The target is an SRPBCC family protein from Skermania: MVEIHVVEVTDAPVEIAFDYVANYENFPKFMYGMSALKPTTPDNTRGLGATFEGGMQLGPVHLKSTVETIEYEENKVLAVDSIKGFDVDMKFKFTPVDEHHAEVDAYVTYRLPGGIAGKALGKTIEPFVKIAVKYSTHELKKQIAEQYEQRKAG

The starting binder is a nanobody, numbered sequentially along its chain: QVQLVESGGGLVQAGDSLRLSCAASGRTSDDDADGWFRQALGKEREFVAVIIWKFDFTYYTDSVKGRFTISRDNAKNTVYLQMNSLKPEDTAVYYCARGRPRPGFNFIDESAYDYWGQGTQVTVSS

Here is the predicted structure of the unmutated complex.
Amino acid sequence: MVEIHVVEVTDAPVEIAFDYVANYENFPKFMYGMSALKPTTPDNTRGLGATFEGGMQLGPVHLKSTVETIEYEENKVLAVDSIKGFDVDMKFKFTPVDEHHAEVDAYVTYRLPGGIAGKALGKTIEPFVKIAVKYSTHELKKQIAEQYEQRKAG
Amino acid sequence: QVQLVESGGGLVQAGDSLRLSCAASGRTSDDDADGWFRQALGKEREFVAVIIWKFDFTYYTDSVKGRFTISRDNAKNTVYLQMNSLKPEDTAVYYCARGRPRPGFNFIDESAYDYWGQGTQVTVSS
Repeated sequence: MVEIHVVEVTDAPVEIAFDYVANYENFPKFMYGMSALKPTTPDNTRGLGATFEGGMQLGPVHLKSTVETIEYEENKVLAVDSIKGFDVDMKFKFTPVDEHHAEVDAYVTYRLPGGIAGKALGKTIEPFVKIAVKYSTHELKKQIAEQYEQRKAG
Repeated sequence: QVQLVESGGGLVQAGDSLRLSCAASGRTSDDDADGWFRQALGKEREFVAVIIWKFDFTYYTDSVKGRFTISRDNAKNTVYLQMNSLKPEDTAVYYCARGRPRPGFNFIDESAYDYWGQGTQVTVSS
């Protein structure tokens, strides 16, 4: 089991930061190597029980998962757990800092298959997981700030 | 287009240090992947280290971790490989390489790199 925790202060109020992350269409814009998410619950693409199929390219490896939103509270928390495919969970927590800034805590947990095959997979993806954290953190902050600037202009 | 020229190779004794330089000319970006590869006689060319300056990212093959340090001087458009505690097993021709980054870029695979230097020989005697 690999656990990753990233804490960032975004240049936008909490409602902008939350709204950006809660929109499934935005994930490929900031997540390293992620393909477009496909809703598998088309009547619910935002909130508890919303389910999506997606993939991520990590160097030579392509990983696919179906994830379900298991925790959702407006402007506070969004969490998804995998229900099929590669075993990954993601959780985002949002905390106001001030009128123009919000803290985002991102938690990612993934589990590898057991045995020699799982160890080989883990070693293969590890360097790409490291760059994915840095890339995705940078892009998330940038995209949230850009959404805030667009909202202020319009 | 980019031209890469390695320098700093030579003959040294085990335990010595050596610093390789890779001077780049032409187009540059701070999110380029700048890599070092090496090829020992009779072996396949293998990944050694990479730096992606924009993301403050470095990565090393296991056999050189703690001994080699990759760095980049953006003002000089030059990438360095500081090689400490050299071993005979480090004997190889060292190549610098530059690749255009994209999400999912496989920086340990030589096929991901578009530009290559001519190589510089490093020989470590016991």

Every structure and effect described here is computed from a model of how the two proteins fit together, not measured.

What does F55W do in the binder's CDR2, where F55 rests against the target's helical residues I131, Y135 and H138?

Prediction: The swap is expected to reduce affinity sharply, and no reliable binding arrangement emerges. Tryptophan's double ring may be too large for this spot. The starting design remains the parent, the design on which the next step builds.

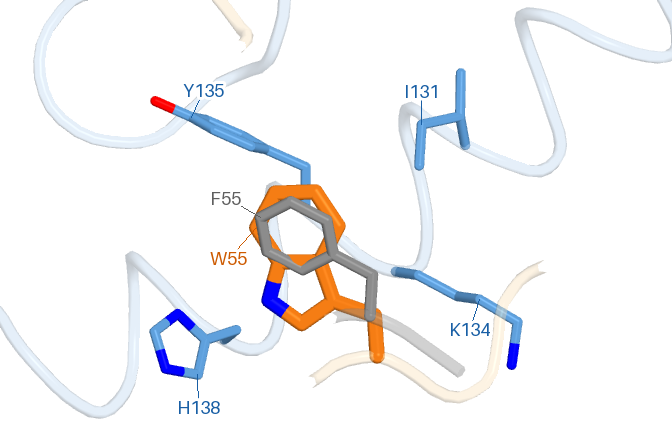
F55W, with the old side chain in gray, the new one in orange and the target's I131, K134, Y135 and H138 in blue. Only one of the repeated predictions is pictured each time, with dashes for its possible hydrogen bonds; only those that persist from model to model count as bonds in the text.

How does F55Y fare at the same position, beside the target's I131, Y135 and H138?

Prediction: It ranks higher and becomes the parent. Y55 still lies against Y135 and H138 and adds a hydrogen bond to the target's E139. The binder's Y59 also gains a hydrogen bond to the target's E126, although I131 loses contact with binder positions 52 and 55. Tyrosine probably suits this site by keeping a single flat ring while offering a hydroxyl to a nearby carboxylate.

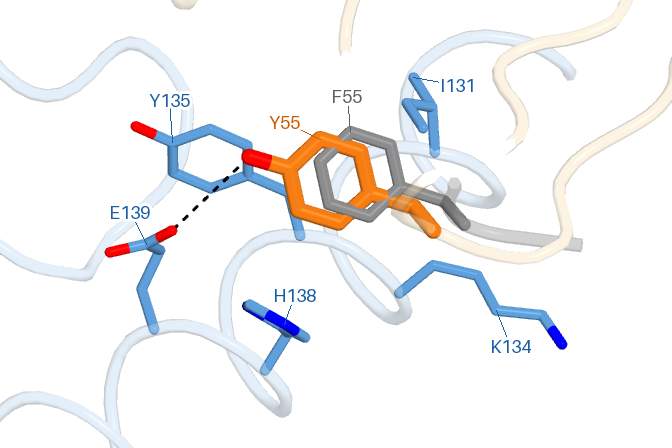
F55Y beside the target's I131, K134, Y135, H138 and E139.

What follows from G104R in CDR3, where the binder's glycine only grazes the target's Y32, G33, Q57 and G59?

Prediction: This step ranks lower and is dropped. R104 hydrogen-bonds to the target backbone at G33 and M34 and leans on G33 and Q57. The binder's I52 and Y55 return to I131, but its Y59 loses the bond to E126. The added contacts do not explain the decline; the loop may depend on glycine's small size or flexibility.

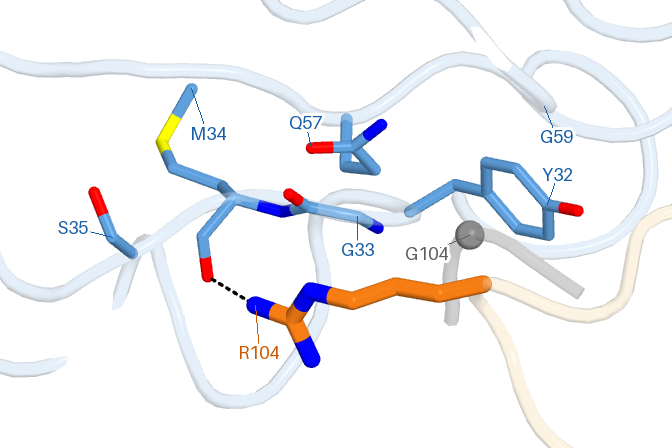
G104R with the target's Y32, G33, M34, S35, Q57 and G59.

What if G104K is paired with F107A, replacing that lightly touching glycine and a CDR3 ring that sits on the target's P127, F128 and I131?

Prediction: The pair is predicted to be severely damaging, with no dependable docking. Alanine would leave much of a hydrophobic patch uncovered, and lysine may constrain the loop, but their effects cannot be separated. The parent stays.

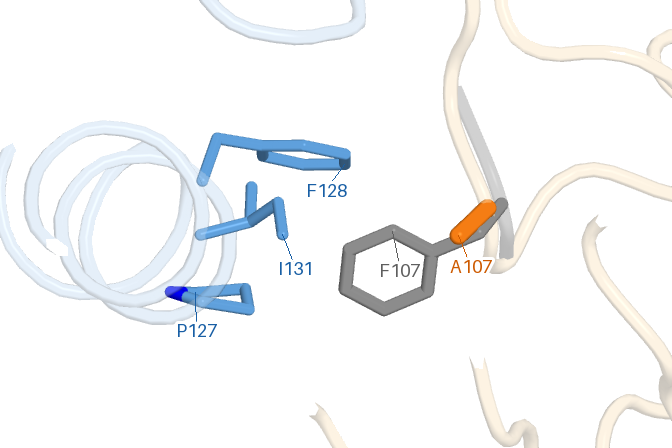
F107A, laid onto the parent's pose, near the target's P127, F128 and I131.

What is the effect of N106V, given that the binder's N106 in CDR3 nestles against the target's G59 and F128?

Prediction: Affinity is expected to fall steeply, and the swap is discarded. The modelled complex is too uncertain to show contacts. Asparagine is compact, polar and comfortable in tight turns, so it may support a loop shape that valine cannot.

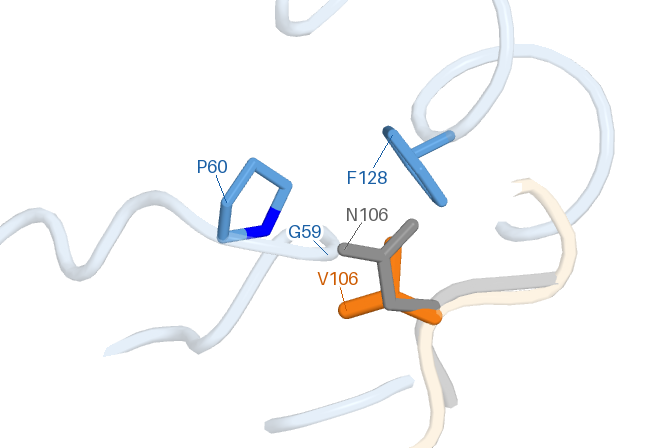
N106V, laid onto the parent's pose, near the target's G59, P60 and F128.

How do D56W and N106Y behave together, when the binder's D56 in CDR2 just brushes the target's K134 and N106 meets its G59 and F128?

Prediction: The variant ranks far lower, has no convincing placement and is set aside. Either large ring could crowd the interface, and D56W removes a negative charge near a lysine. Neither swap can be blamed alone, though this is another loss without N106.

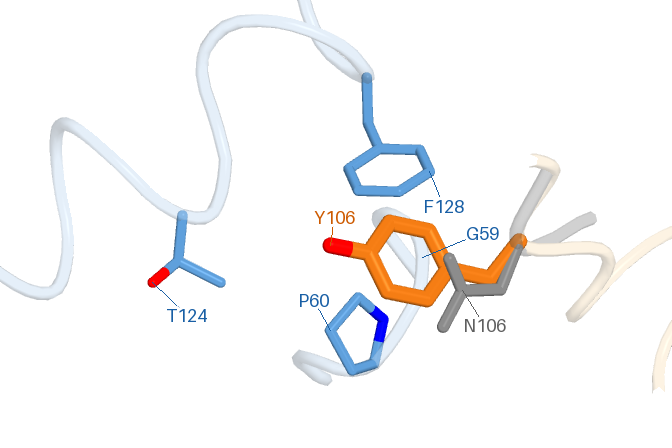
N106Y, laid onto the parent's pose, with the target's G59, P60, T124 and F128.

What happens with Y55D, where the binder's tyrosine lies along the target's Y135 and H138 and hydrogen-bonds to E139?

Prediction: A large loss of affinity is expected, so Y55 stays. No trustworthy complex is obtained. Aspartate gives up the ring and would bring a negative charge toward E139, both plausible costs.

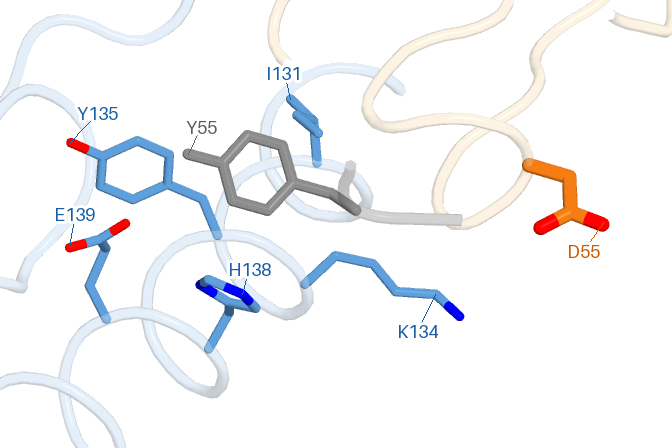
Y55D, laid onto the parent's pose, beside the target's I131, K134, Y135, H138 and E139.

What does N106R make of the binder asparagine's place against the target's G59 and F128?

Prediction: It is predicted to be highly damaging and is not kept. The binder again finds no settled position. A long, charged side chain does not substitute any more than valine does, which suggests a need for asparagine's particular size and shape.

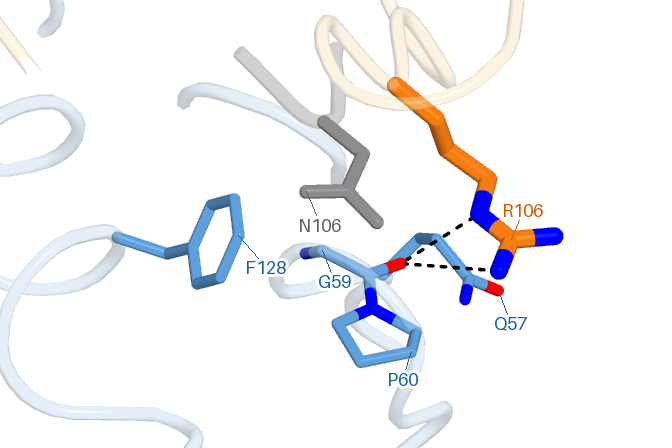
N106R near the target's Q57, G59, P60 and F128.

What comes of G104L with F107L, where the binder's G104 skims the target's Y32, G33, Q57 and G59, and F107 covers P127, F128 and I131?

Prediction: This combination ranks much lower, leaving the parent unchanged. The binder shifts on the target, with L104 only grazing G33, M34 and S35, and L107 only grazing Y32. Some new contacts form in CDR2, but Y55 loses its bond to the target's E139. Together, the leucines appear to unseat CDR3, though either could be responsible.

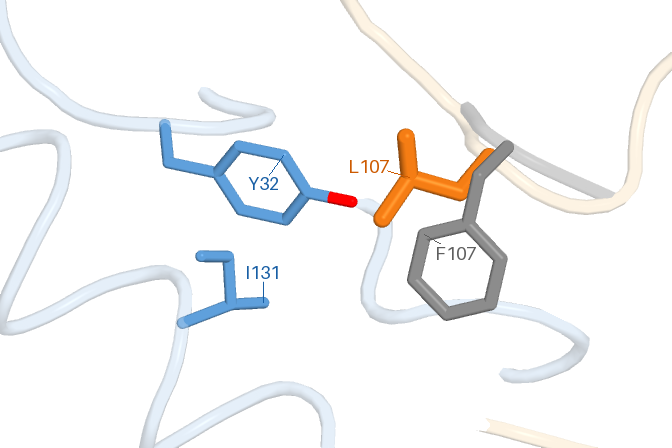
F107L, with the old binder laid onto the new pose, near the target's Y32 and I131.

How does the binder respond to Y55Q and F107D, when Y55 engages the target's Y135, H138 and E139, and F107 engages P127, F128 and I131?

Prediction: These swaps are expected to reduce affinity greatly and are dropped. No credible docking results. Both loops lose an aromatic contact at once, and aspartate would face a nonpolar surface, so there is more than one likely cause.

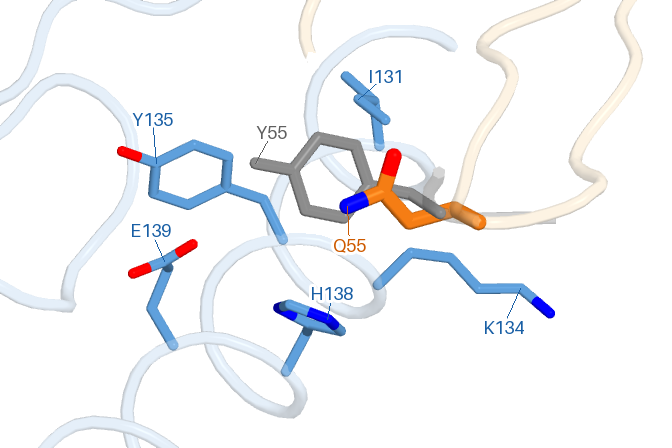
Y55Q, laid onto the parent's pose, with the target's I131, K134, Y135, H138 and E139.

Where does N106L lead, starting from the binder asparagine's contacts with the target's G59 and F128?

Prediction: It ranks far below the parent and is discarded. L106 keeps both contacts and adds the target's P60. However, the binder's F105 loses its backbone hydrogen bond to the target's Y32, and Y55 loses its bond to E139. As with the other replacements, asparagine's value may lie in shaping CDR3, which extra hydrophobic contact does not make up for.

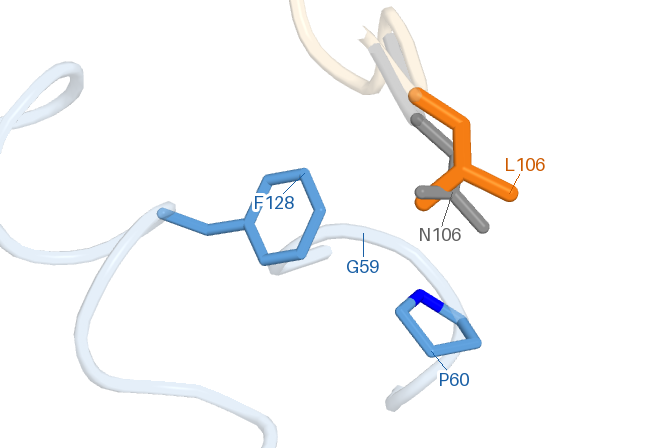
N106L against the target's G59, P60 and F128.

What does K54N change in CDR2, where the binder's lysine touches the target's H138 and sits near the similarly charged K142?

Prediction: The swap is predicted to be damaging, so K54 is retained. N54 stays against H138, hydrogen-bonds to it and removes the closeness of two positive charges. That looks favorable on paper, and the contacts do not account for the result.

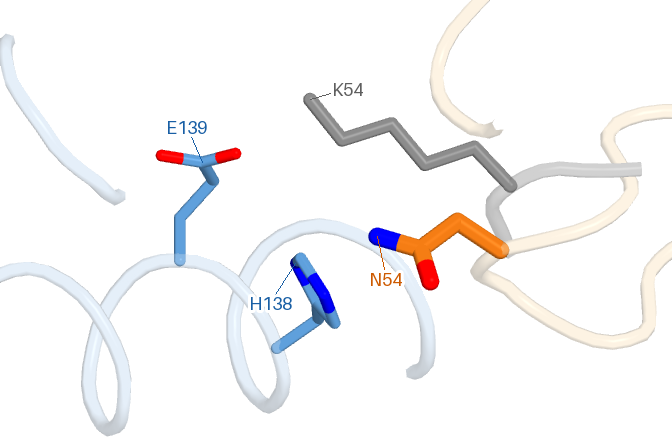
K54N beside the target's H138 and E139.

How does F107W play out where the binder's phenylalanine meets the target's P127, F128 and I131?

Prediction: Expected affinity drops heavily, no reliable complex is found, and the parent stands. This swap is made alone, so it shows that being aromatic is not enough here. The site probably fits phenylalanine's dimensions closely.

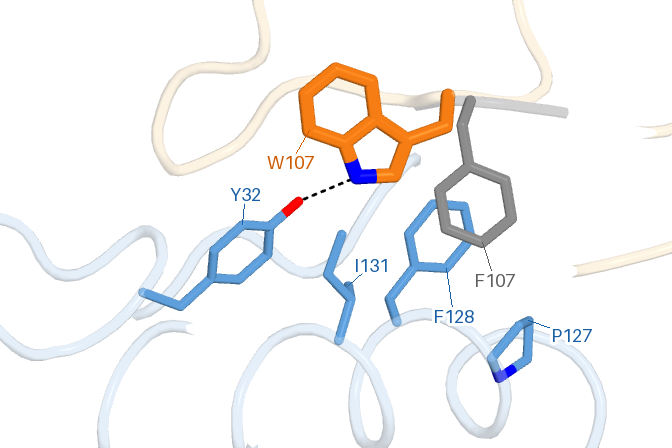
F107W with the target's Y32, P127, F128 and I131.

What results from P101F and I108L in CDR3, where the binder's P101 has no steady contact with the target and I108 rests on its F128?

Prediction: The pair is expected to enhance affinity greatly and becomes the parent. F101 reaches the target's Y32, I131 and Y135, L108 keeps the contact with F128, and the binder's I52 regains I131. The new ring plausibly fills a hydrophobic space between the target's Y32 loop and its helix. Neither swap is tested alone, however, so the gain belongs to both together.

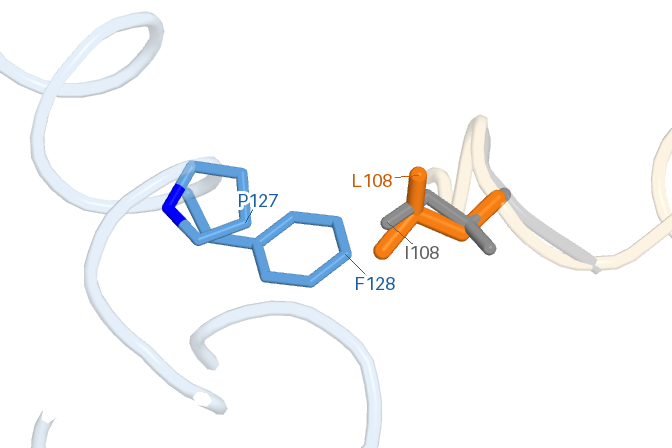
I108L beside the target's P127 and F128.

What about F57I with F107Y, when the binder's F57 in CDR2 lies on the target's K130 and I131, and F107 now lies on P127 and F128?

Prediction: This step ranks far lower and is not carried forward. I57 contacts I131, K134 and Y135, while Y107 makes only glancing contact with the target's Y32 and F128. The binder's I52 and F101 both lose I131. A branched chain at 57 or an added hydroxyl at 107 could disturb the hydrophobic packing.

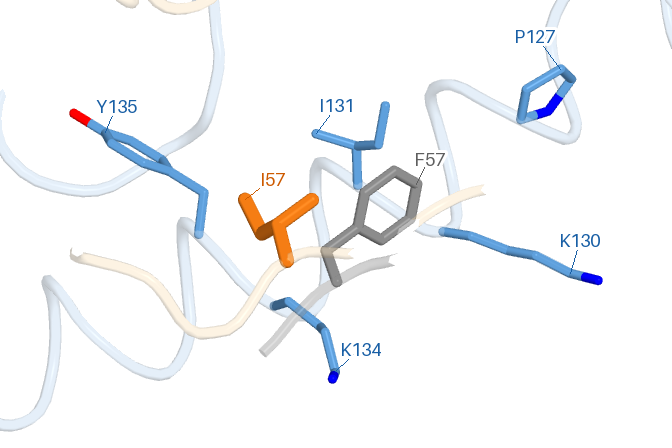
F57I with the target's P127, K130, I131, K134 and Y135.

How does Y59N fare in CDR2, where the binder's tyrosine hydrogen-bonds to the target's E126 and leans on P127 and K130?

Prediction: It is expected to reduce affinity, and Y59 stays. N59 only brushes P127, although the binder's Y55 picks up I131. Asparagine can form hydrogen bonds, but it is probably too short to reach E126 and offers little surface for packing.

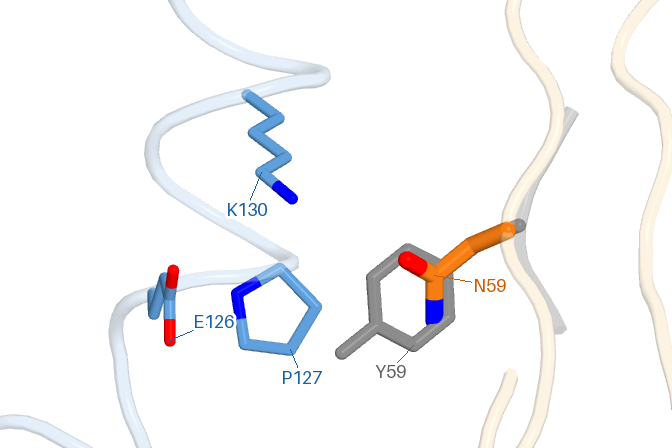
Y59N near the target's E126, P127 and K130.

What does F57L do where the binder's ring rests against the target's K130 and I131?

Prediction: The swap is predicted to be strongly damaging and is dropped. L57 keeps I131 but trades K130 for K134. The binder's D56 loses its salt bridge and backbone hydrogen bond to K134, and Y59 loses its bond to the target's E126. Isoleucine at 57 also moves off K130, so the flat ring may be what holds CDR2 in register along the helix.

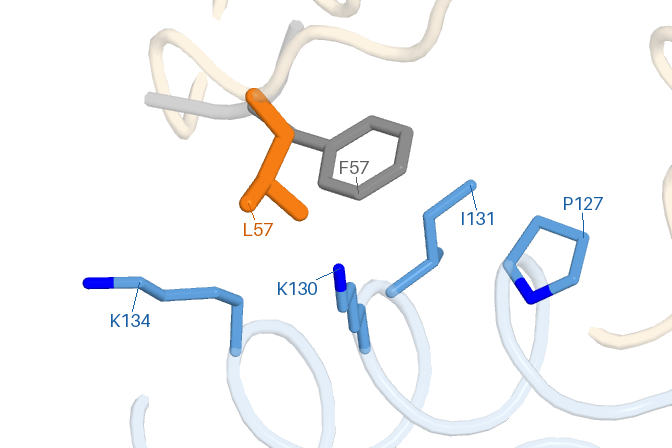
F57L beside the target's P127, K130, I131 and K134.

The best design overall carries F55Y, P101F and I108L, ranks far higher than the starting nanobody and has a confidently modelled interface: QVQLVESGGGLVQAGDSLRLSCAASGRTSDDDADGWFRQALGKEREFVAVIIWKYDFTYYTDSVKGRFTISRDNAKNTVYLQMNSLKPEDTAVYYCARGRFRPGFNFLDESAYDYWGQGTQVTVSS

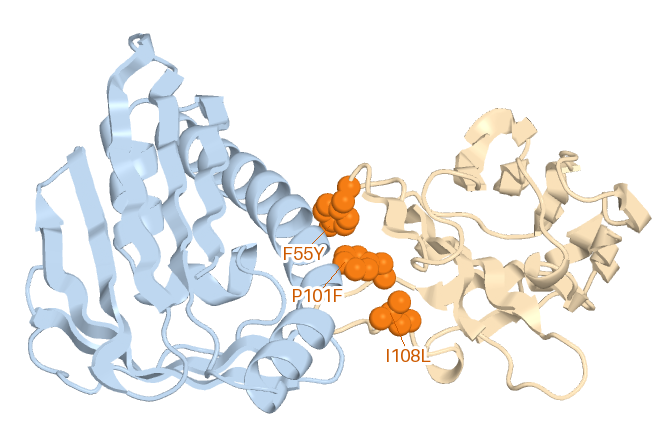
The whole final complex, with the target in pale blue, the binder in pale orange and the side chains that differ from the start as orange spheres.

What does this target want from a binder?

The predictions favor closely fitted aromatic rings along the target's helical surface from E126 to K142, with hydrogen bonds to its glutamates. In CDR2, that means tyrosine at 55 to reach E139, phenylalanine at 57 over K130 and I131, and tyrosine at 59 to reach E126. The binder's I52 adds packing on I131 and its D56 pairs with K134, while lysine is preferred to asparagine at 54.

In CDR3, they favor F101 together with L108, the first bridging the target's Y32, I131 and Y135 and the second resting on F128. They also favor keeping glycine at 104, asparagine at 106 and phenylalanine at 107, in a loop that meets the target's Y32 through P103 and the backbone of F105. Every variant that changes 104, 106 or 107 ranks lower, though several carry a second swap.

The predictions argue against tryptophan at 55 or 107, an acid at 55, an aliphatic chain at 57 and a short polar one at 59. Extra contacts from a single side chain are a poor guide here, especially when they come at the cost of hydrogen bonds to the target's E126, E139 or Y32.